Working Through Mutations in a Minibinder for the Achromobacter Tail Fiber Assembly Protein

The target is the tail fiber assembly protein from Achromobacter.

Target sequence: MEKIVSQLDAEGFFIGAVTAHPSPLESGVFHIPGGAVDALPPDPAEPGKRYAWQQDRWVEKALPEFPEPALPTEEQRRAAAVAYRDALLAHATLRIDPLNDAIALDIATDEERTALAAWRLYRVAVARADIEQDPVQWPLLPSLP

Starting minibinder: DDNEYLRVYIFLQEFKDVSEEERKRIIDYLKDKGLFERLRKAGFNPYYIYIIIRRILREIRSQ

Computed backbone of the complex, before any changes:
Amino acid sequence: MEKIVSQLDAEGFFIGAVTAHPSPLESGVFHIPGGAVDALPPDPAEPGKRYAWQQDRWVEKALPEFPEPALPTEEQRRAAAVAYRDALLAHATLRIDPLNDAIALDIATDEERTALAAWRLYRVAVARADIEQDPVQWPLLPSLP
Amino acid sequence: DDNEYLRVYIFLQEFKDVSEEERKRIIDYLKDKGLFERLRKAGFNPYYIYIIIRRILREIRSQ
């Protein structure tokens, strides 16, 4: 027999349901996971709100404002776009290299051959992305194996 | 969402001064604070992703 309880973040806000297991030593007692409270999740819960456990009840609170960063200069925008493109190229290369190896060793599956074609098309599209656009139009990632 | 999570994670792999443990903590922080929605509204602008990541990292390291 298990019991549903509520996990809190370090600031005391609800972040998800978690299972509490019964104590083998004490009837009717449950082992509450660390950082959880012995209470059902907030219900009803408003979308776009968060819930703090205060004085044995859920208190509805607004999500905190994350400060808007200053608008970037054109140089900062371009530099960030280049860095992001390079990250996407590096990741695509990590996916492609083992697939190339499988083909070279004549052990590639049909799924691997299909994946290689998709990753190569993606990598070419990333390399060709127009980083002068704002926002840049990044190609969609292939499905992961 | 799968693409959103993966794109941020891929970008994080190129942060050479960030450990794998810190990458996981950054992703958890983004989820816990609802910041993926903020990134989506900003069109996943790489500059905004970078600034948010560095701010989170500063927060994590100051604990």
């Amino acid at each position: 027999m298990e019991k549903i309880v509520s996990q809190l973040d370090a600031e005391g806000f609800f972040i998800g349901a978690v299972t509490a297991h019964p104590s083998p030593l004490e009837s009717g007692v449950f082992h509450i996971p660390g950082g959880a409270v012995d209470a059902l999740p907030p219900d009803p819960a408003e979308p776009g709100k968060r819930y703090a456990w205060q004085q044995d009840r859920w208190v509805e609170k607004a999500l905190p404002e994350f400060p808007e960063p200053a608008l970037p200069t054109e140089e900062q925008r371009r530099a960030a776009a280049v860095a992001y493109r390079d990250a996407l190229l590096a990741h695509a290369t990590l996916r492609i290299d083992p697939l190339n190896d499988a083909i070279a060793l004549d052990i590639a599956t049909d799924e691997e051959r299909t994946a290689l074609a998709a990753w190569r098309l993606y990598r070419v599209a990333v390399a060709r992305a127009d980083i002068e656009q704002d926002p840049v139009q990044w190609p969609l990632l292939p499905s992961l194996p | 969402d799968d693409n959103e999570y993966l794109r941020v994670y891929i970008f994080l792999q190129e942060f050479k001064d960030v450990s794998e443990e810190e990458r996981k903590r950054i992703i958890d922080y983004l989820k816990d604070k609802g910041l993926f929605e903020r990134l989506r509204k900003a069109g996943f602008n790489p500059y905004y992703i970078y600034i948010i990541i560095r701010r989170i990292l500063r927060e994590i390291r100051s604990q």

The structures described here are computer models, and whether each change strengthens or weakens binding is likewise a computational prediction that no measurement has confirmed.

What happens if an isoleucine in the binder's first helix becomes a methionine? The mutation is Ile10Met, made in the starting design, which serves as the first reference. Ile10 sits against the target's Ala87, Leu88, His91 and Leu141. The variant is predicted to bind far worse, so the reference stays as it is. The model offers no reliable placement for Met10, so its new contacts can't be read. Methionine is also hydrophobic, so lost greasiness is not the obvious culprit; its more flexible chain may suit this spot less well.

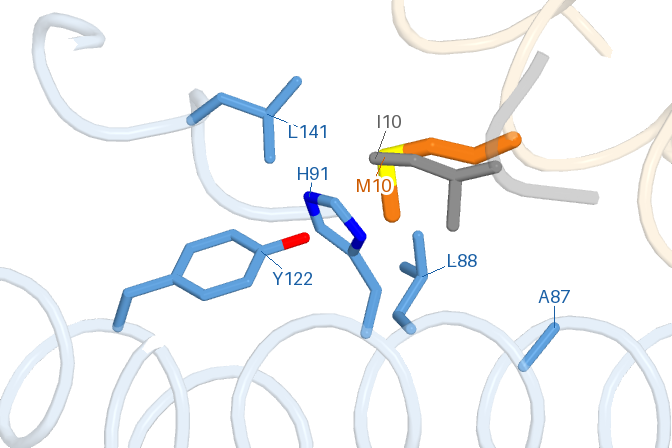
Ile10Met in close-up, with the old side chain in gray, the new one in orange and the target's Ala87, Leu88, His91, Tyr122 and Leu141 in blue. The close-ups each come from a single predicted structure, whose polar contacts are dashed; a bond that most other predictions lack is treated as absent in the text.

Can two asparagines be exchanged for close relatives? Asn3Gln + Asn45Asp changes one residue in helix 1 and one in the loop before helix 4. In the reference, Asn3 only grazes the target's Leu141, and Asn45 only grazes the target's Asp134. The pair is predicted to bind better and becomes the new reference. Gln3 now hydrogen-bonds to the backbone of Leu141 and rests against Leu141 and Leu144, while Asp45 has no lasting contact. The longer side chain at position 3 probably helps, but the two mutations were made together, so the gain can't be assigned to either.

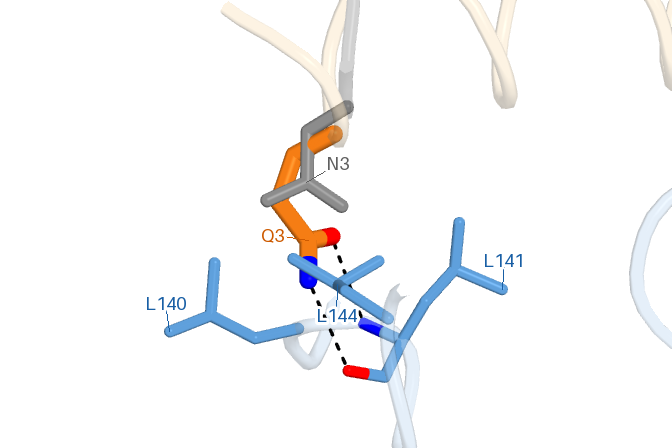
Asn3Gln in close-up, with the target's Leu140, Leu141 and Leu144.

Would an aromatic ring do more at position 3? Gln3Tyr replaces the side chain that hydrogen-bonds to the backbone of Leu141 and touches Leu141 and Leu144. This variant is predicted to bind far worse, and the reference is kept. Tyr3 still lies against Leu141, but the hydrogen bond and the Leu144 contact are gone. Elsewhere, the binder's Lys33 picks up the target's Leu63, which evidently does not compensate. The lost hydrogen bond is a plausible part of the cost.

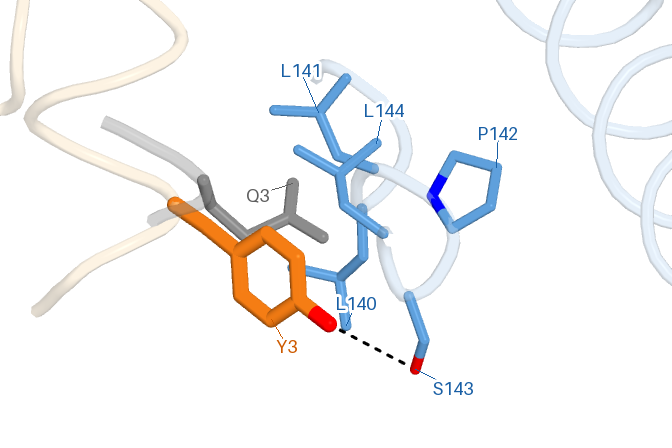
Gln3Tyr in close-up, with the target's Leu140, Leu141, Pro142, Ser143 and Leu144.

Does position 48, in helix 4, need its ring? Tyr48Leu tests a smaller, purely aliphatic side chain where Tyr48 lies against the target's Pro69. It is predicted to bind worse, though not drastically so, and it is not carried forward. Leu48 hardly reaches Pro69. Aromatic rings often pair well with proline, so losing both the ring and some size likely explains the drop.

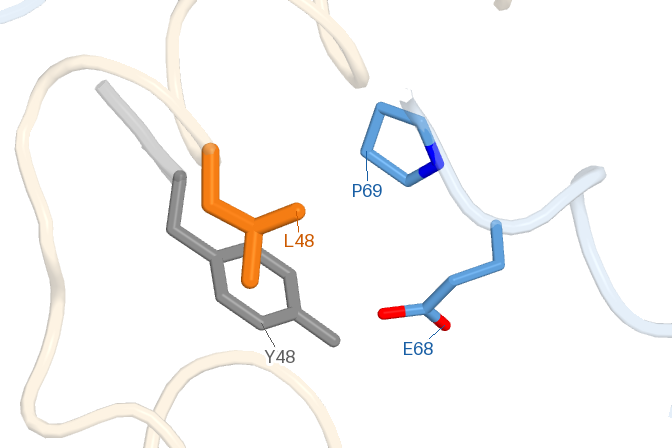
Tyr48Leu in close-up, with the target's Glu68 and Pro69.

Could leucine stand in for the proline near the start of helix 4? In the reference, Pro46 nestles among the target's Ala80, Ala81, Tyr84 and Trp138, and the mutation is Pro46Leu. The answer is a large predicted loss of binding, and the reference does not change. The model cannot place Leu46 with confidence. Leucine is hydrophobic too, so what is missing may be proline's compact, rigid ring.

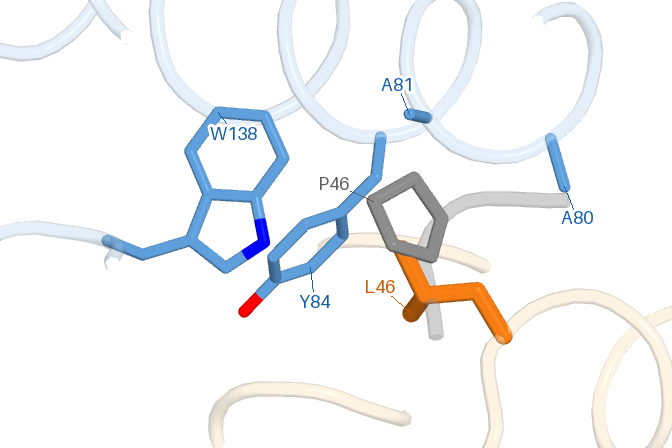
Pro46Leu in close-up, with the target's Ala80, Ala81, Tyr84 and Trp138.

What if two helix 1 positions change together? Gln3Met + Phe11Asn alters Gln3, with its hydrogen bond to the backbone of Leu141 and its contacts to Leu141 and Leu144, and Phe11, which covers the target's Ala83 and Tyr84. The combination is predicted to be very harmful, and the reference stands. Neither new side chain has a dependable position in the model. Met3 cannot form the hydrogen bond Gln3 made, and Asn11 puts a polar group where an aromatic one sat; either could contribute, and this pair cannot tell them apart.

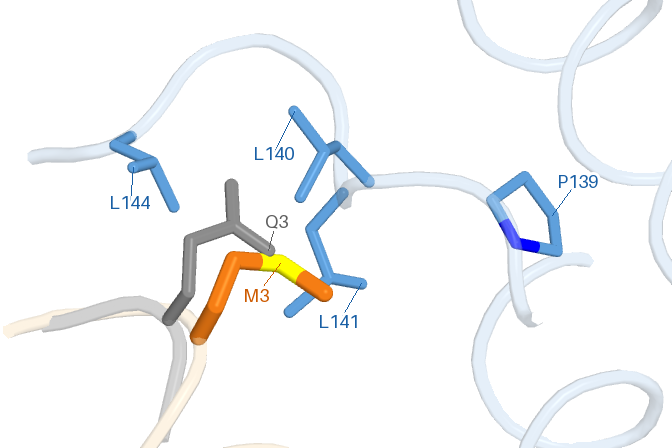
Gln3Met in close-up, the variant laid onto the earlier design's pose, with the target's Pro139, Leu140, Leu141 and Leu144.

Is there room for a bigger ring system at position 47? Tyr47Trp enlarges a helix 4 side chain that touches the target's Pro72, Gln76 and Ala80. It is predicted to bind better, and the variant becomes the reference. Trp47 meets the same three residues, presumably with more aromatic surface. Nearby, the binder's Tyr48 now also touches Glu68, and Arg55 also touches Pro69.

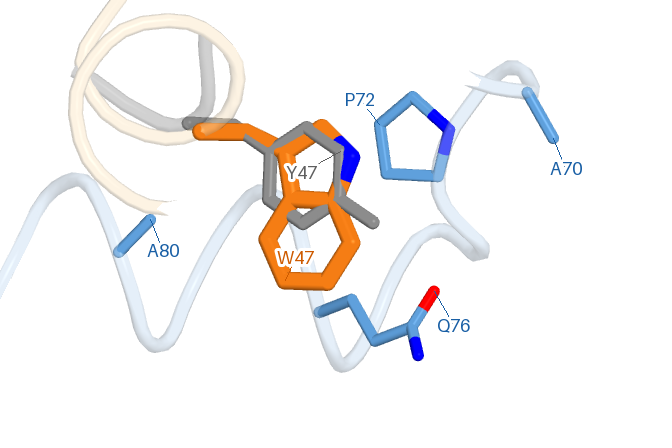
Tyr47Trp in close-up, with the target's Ala70, Pro72, Gln76 and Ala80.

Can a tyrosine replace the arginine further along helix 4? Arg55Tyr removes a side chain that lies on the target's Phe66 and Pro69 and hydrogen-bonds to the backbone of Pro67. The variant is predicted to bind far worse, and the reference remains. Tyr55 does touch Phe66 and Pro67, yet its predecessor's hydrogen bond is lost. So are two others: from the binder's Arg38 to the backbone of Phe66, and from Tyr48 to Glu68. Asp45 also ends up near Asp134, a pairing of like charges. The lost hydrogen bonds are the likeliest reason.

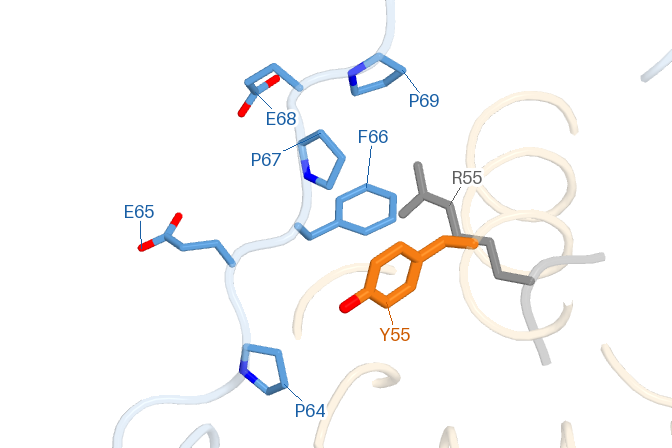
Arg55Tyr in close-up, with the target's Pro64, Glu65, Phe66, Pro67, Glu68 and Pro69.

How does position 10 respond to a polar side chain? Ile10Asn acts on the same isoleucine, still in contact with the target's Ala87, Leu88, His91 and Leu141. The mutation is predicted to be severely harmful and goes no further. No trustworthy pose emerges for Asn10. A polar amide among mostly hydrophobic neighbors is a reasonable explanation.

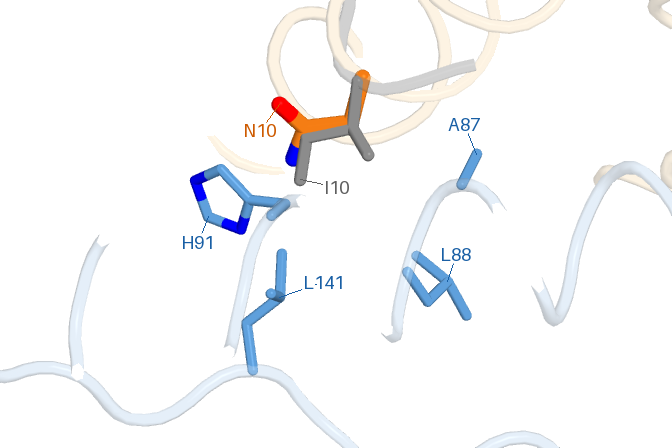
Ile10Asn in close-up, the variant laid onto the earlier design's pose, with the target's Ala87, Leu88, His91 and Leu141.

What about a residue that has no steady contact with the target at all? Glu59Ile swaps a charged side chain near the end of helix 4 for a hydrophobic one. Despite Glu59's apparent idleness, the variant is predicted to bind far worse, and the reference is retained. Ile59 cannot be placed reliably, and the contacts offer no explanation.

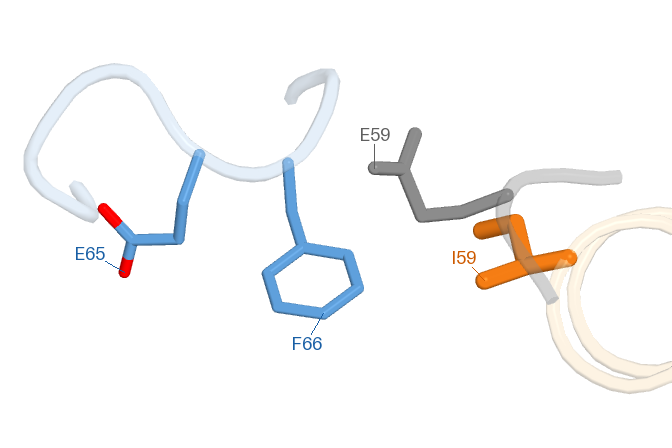
Glu59Ile in close-up, with the target's Glu65 and Phe66.

Does helix 1 need the glutamate at position 14? Glu14Val trades it for a shorter, uncharged side chain; Glu14 lies against the target's Ala87. This one is predicted to bind worse, so the reference holds. Val14 touches Ala83 instead of Ala87. Around it, the binder's Pro46 gains Trp138 while Arg55 loses Pro69. With contacts both won and lost, the reason stays uncertain, though valine's shorter reach may matter.

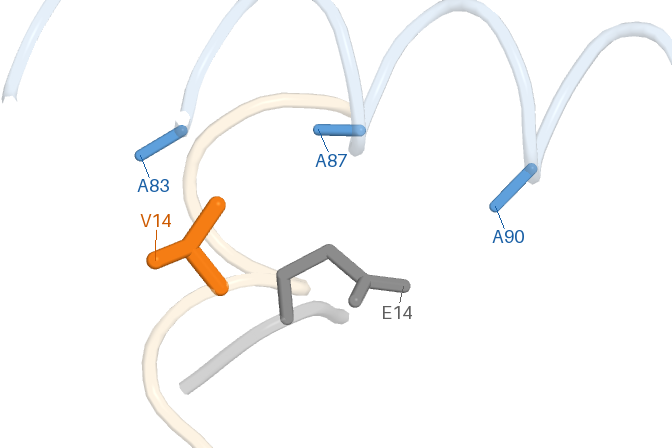
Glu14Val in close-up, with the target's Ala83, Ala87 and Ala90.

Might a small side chain with a hydroxyl group work at position 46? Pro46Thr replaces the proline that rests on the target's Ala80, Ala81 and Tyr84. Binding is predicted to be far worse, and the proline stays. Thr46 has no confident placement. Leucine and threonine differ in polarity, but both lack proline's rigid ring, which fits the idea that the ring itself matters here.

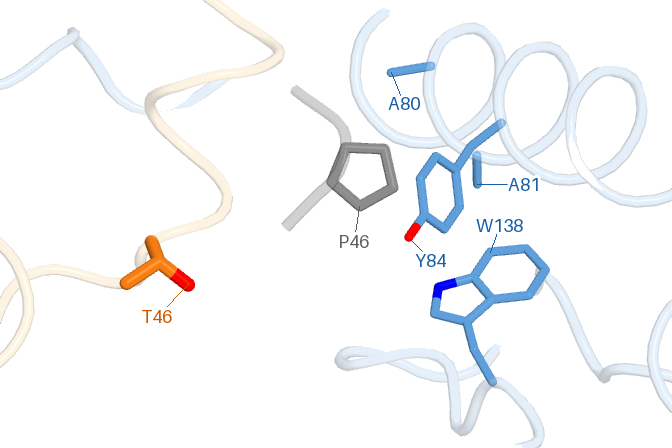
Pro46Thr in close-up, the variant laid onto the earlier design's pose, with the target's Ala80, Ala81, Tyr84 and Trp138.

Is any hydrophobic side chain enough at position 11? Phe11Leu keeps the greasy character but drops the ring that covers the target's Ala83 and Tyr84. It is predicted to bind far worse, leaving the reference in place. Leu11 still touches Tyr84 but no longer Ala83. Its smaller, non-aromatic side chain probably fills the space less well.

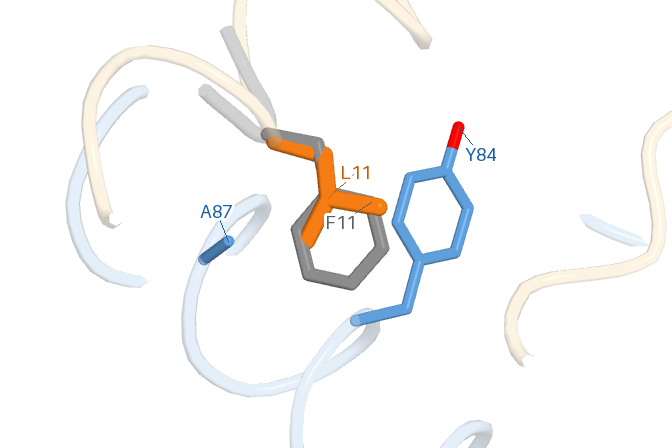
Phe11Leu in close-up, the old binder laid onto the new pose, with the target's Tyr84 and Ala87.

And if position 11 shrinks to a serine? Phe11Ser takes away nearly all the bulk that Phe11 places on Ala83 and Tyr84. The mutation is predicted to be strongly harmful, and the reference carries on unchanged. Ser11 scarcely meets Tyr84. The binder's Glu14 moves from Ala87 to Ala83, and Pro46 loses Ala81. A small polar residue likely leaves too little hydrophobic surface here.

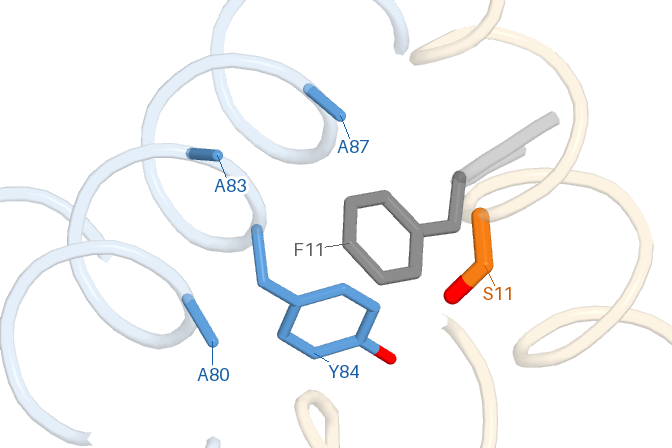
Phe11Ser in close-up, with the target's Ala80, Ala83, Tyr84 and Ala87.

Can helix 4 accept a proline in place of Ile56? Ile56Pro alters a side chain that touches the target's Phe66. The variant is predicted to bind far worse and is set aside. Pro56 has no reliable pose. Proline tends to disrupt a helix when placed within one, so the damage may be to the binder's own fold as much as to the contact.

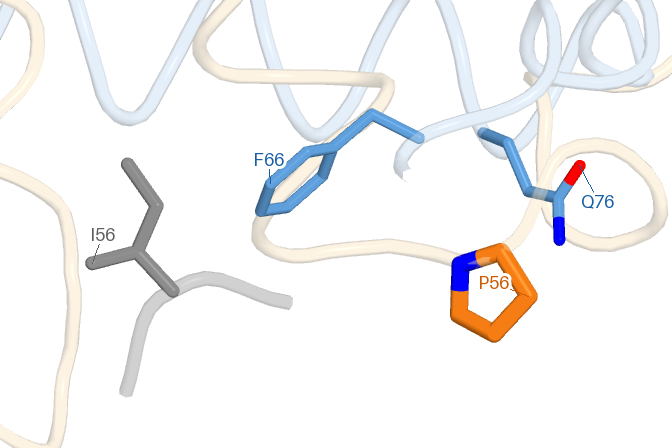
Ile56Pro in close-up, the variant laid onto the earlier design's pose, with the target's Phe66 and Gln76.

Could an alanine with no steady target contact be put to use? Ala42Lys adds a long, positively charged side chain in helix 3. It is predicted to bind better and becomes the reference. Lys42 forms a salt bridge with the target's Glu68, the probable source of the gain. Elsewhere, the binder's Arg7 now touches Leu88 and Ile49 touches Tyr84, while Asp45 comes close to the like-charged Asp134.

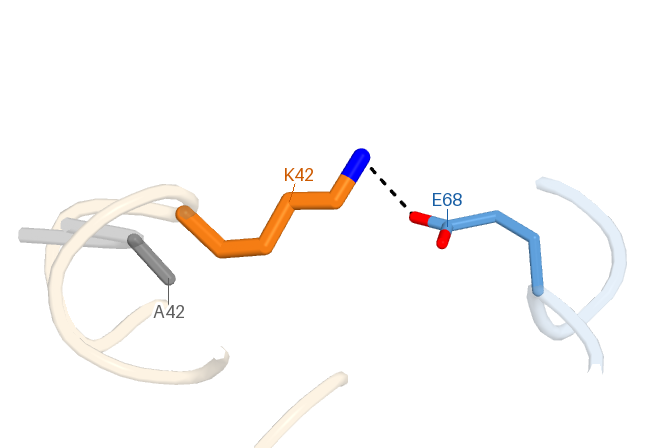
Ala42Lys in close-up, with the target's Glu68.

What follows from changing Arg7 and Ile49 together? The mutations are Arg7His + Ile49Met. Arg7 touches the target's Tyr84 and Leu88 and hydrogen-bonds to the backbone of Pro139; Ile49 touches Tyr84. The pair is predicted to bind far worse, and the reference is not replaced. His7 hydrogen-bonds to Tyr84 but gives up Arg7's contacts with Leu88 and Pro139, while Met49 keeps Tyr84. Gln3 also loses Leu140. Trp47 gains a hydrogen bond to the backbone of Ala70, Ile52 gains Pro69, and Asp45 is no longer close to Asp134. Arginine's lost reach is a likely factor, but the two mutations were not tested separately.

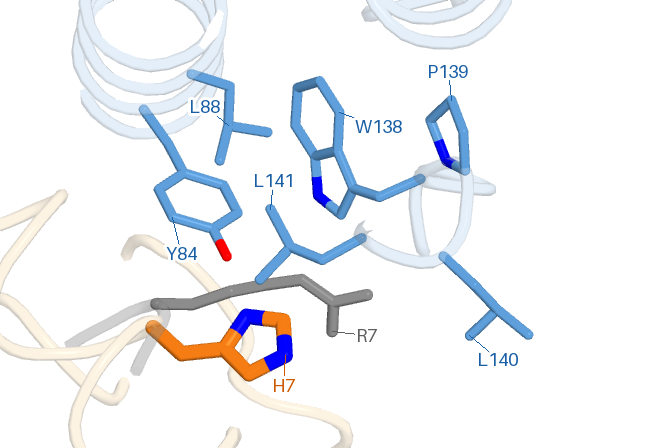
Arg7His in close-up, with the target's Tyr84, Leu88, Trp138, Pro139, Leu140 and Leu141.

The best design overall is therefore the reference carrying Asn3Gln, Asn45Asp, Tyr47Trp and Ala42Lys, and it is predicted to bind far better than the starting minibinder.

Final design: DDQEYLRVYIFLQEFKDVSEEERKRIIDYLKDKGLFERLRKKGFDPWYIYIIIRRILREIRSQ

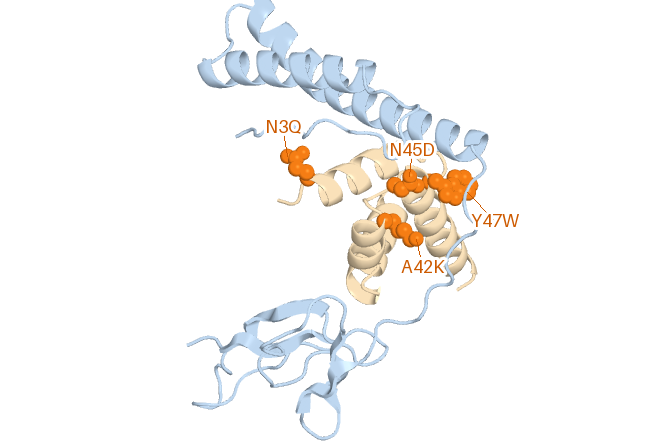
The whole final complex, with the target in pale blue, the binder in pale orange and the side chains that differ from the start as orange spheres.

What does this target want from a binder? On helix 1, the predictions favor isoleucine at position 10, facing Ala87, Leu88, His91 and Leu141, since neither methionine nor asparagine is tolerated. They favor phenylalanine at 11, against Ala83 and Tyr84; leucine and serine both fall well short. Glutamate at 14 does better than valine. At position 3, glutamine is favored over tyrosine, probably because it can hydrogen-bond to the backbone of Leu141, though its own gain came alongside Asn45Asp. Arginine at 7 looks worth keeping, with the doubt that it was changed only together with Ile49.

On helix 4, the predictions favor proline at 46, a large aromatic at 47 over Pro72, Gln76 and Ala80, tyrosine at 48 against Pro69, and arginine at 55, where it can hydrogen-bond near Phe66. A positive charge at 42, on helix 3, suits Glu68. What to avoid is polar or undersized replacements in the hydrophobic patches, a proline at position 56, and the assumption that a residue without target contacts, such as Glu59, is free to change. Asp45 near Asp134 remains an open question, because its effect was never isolated.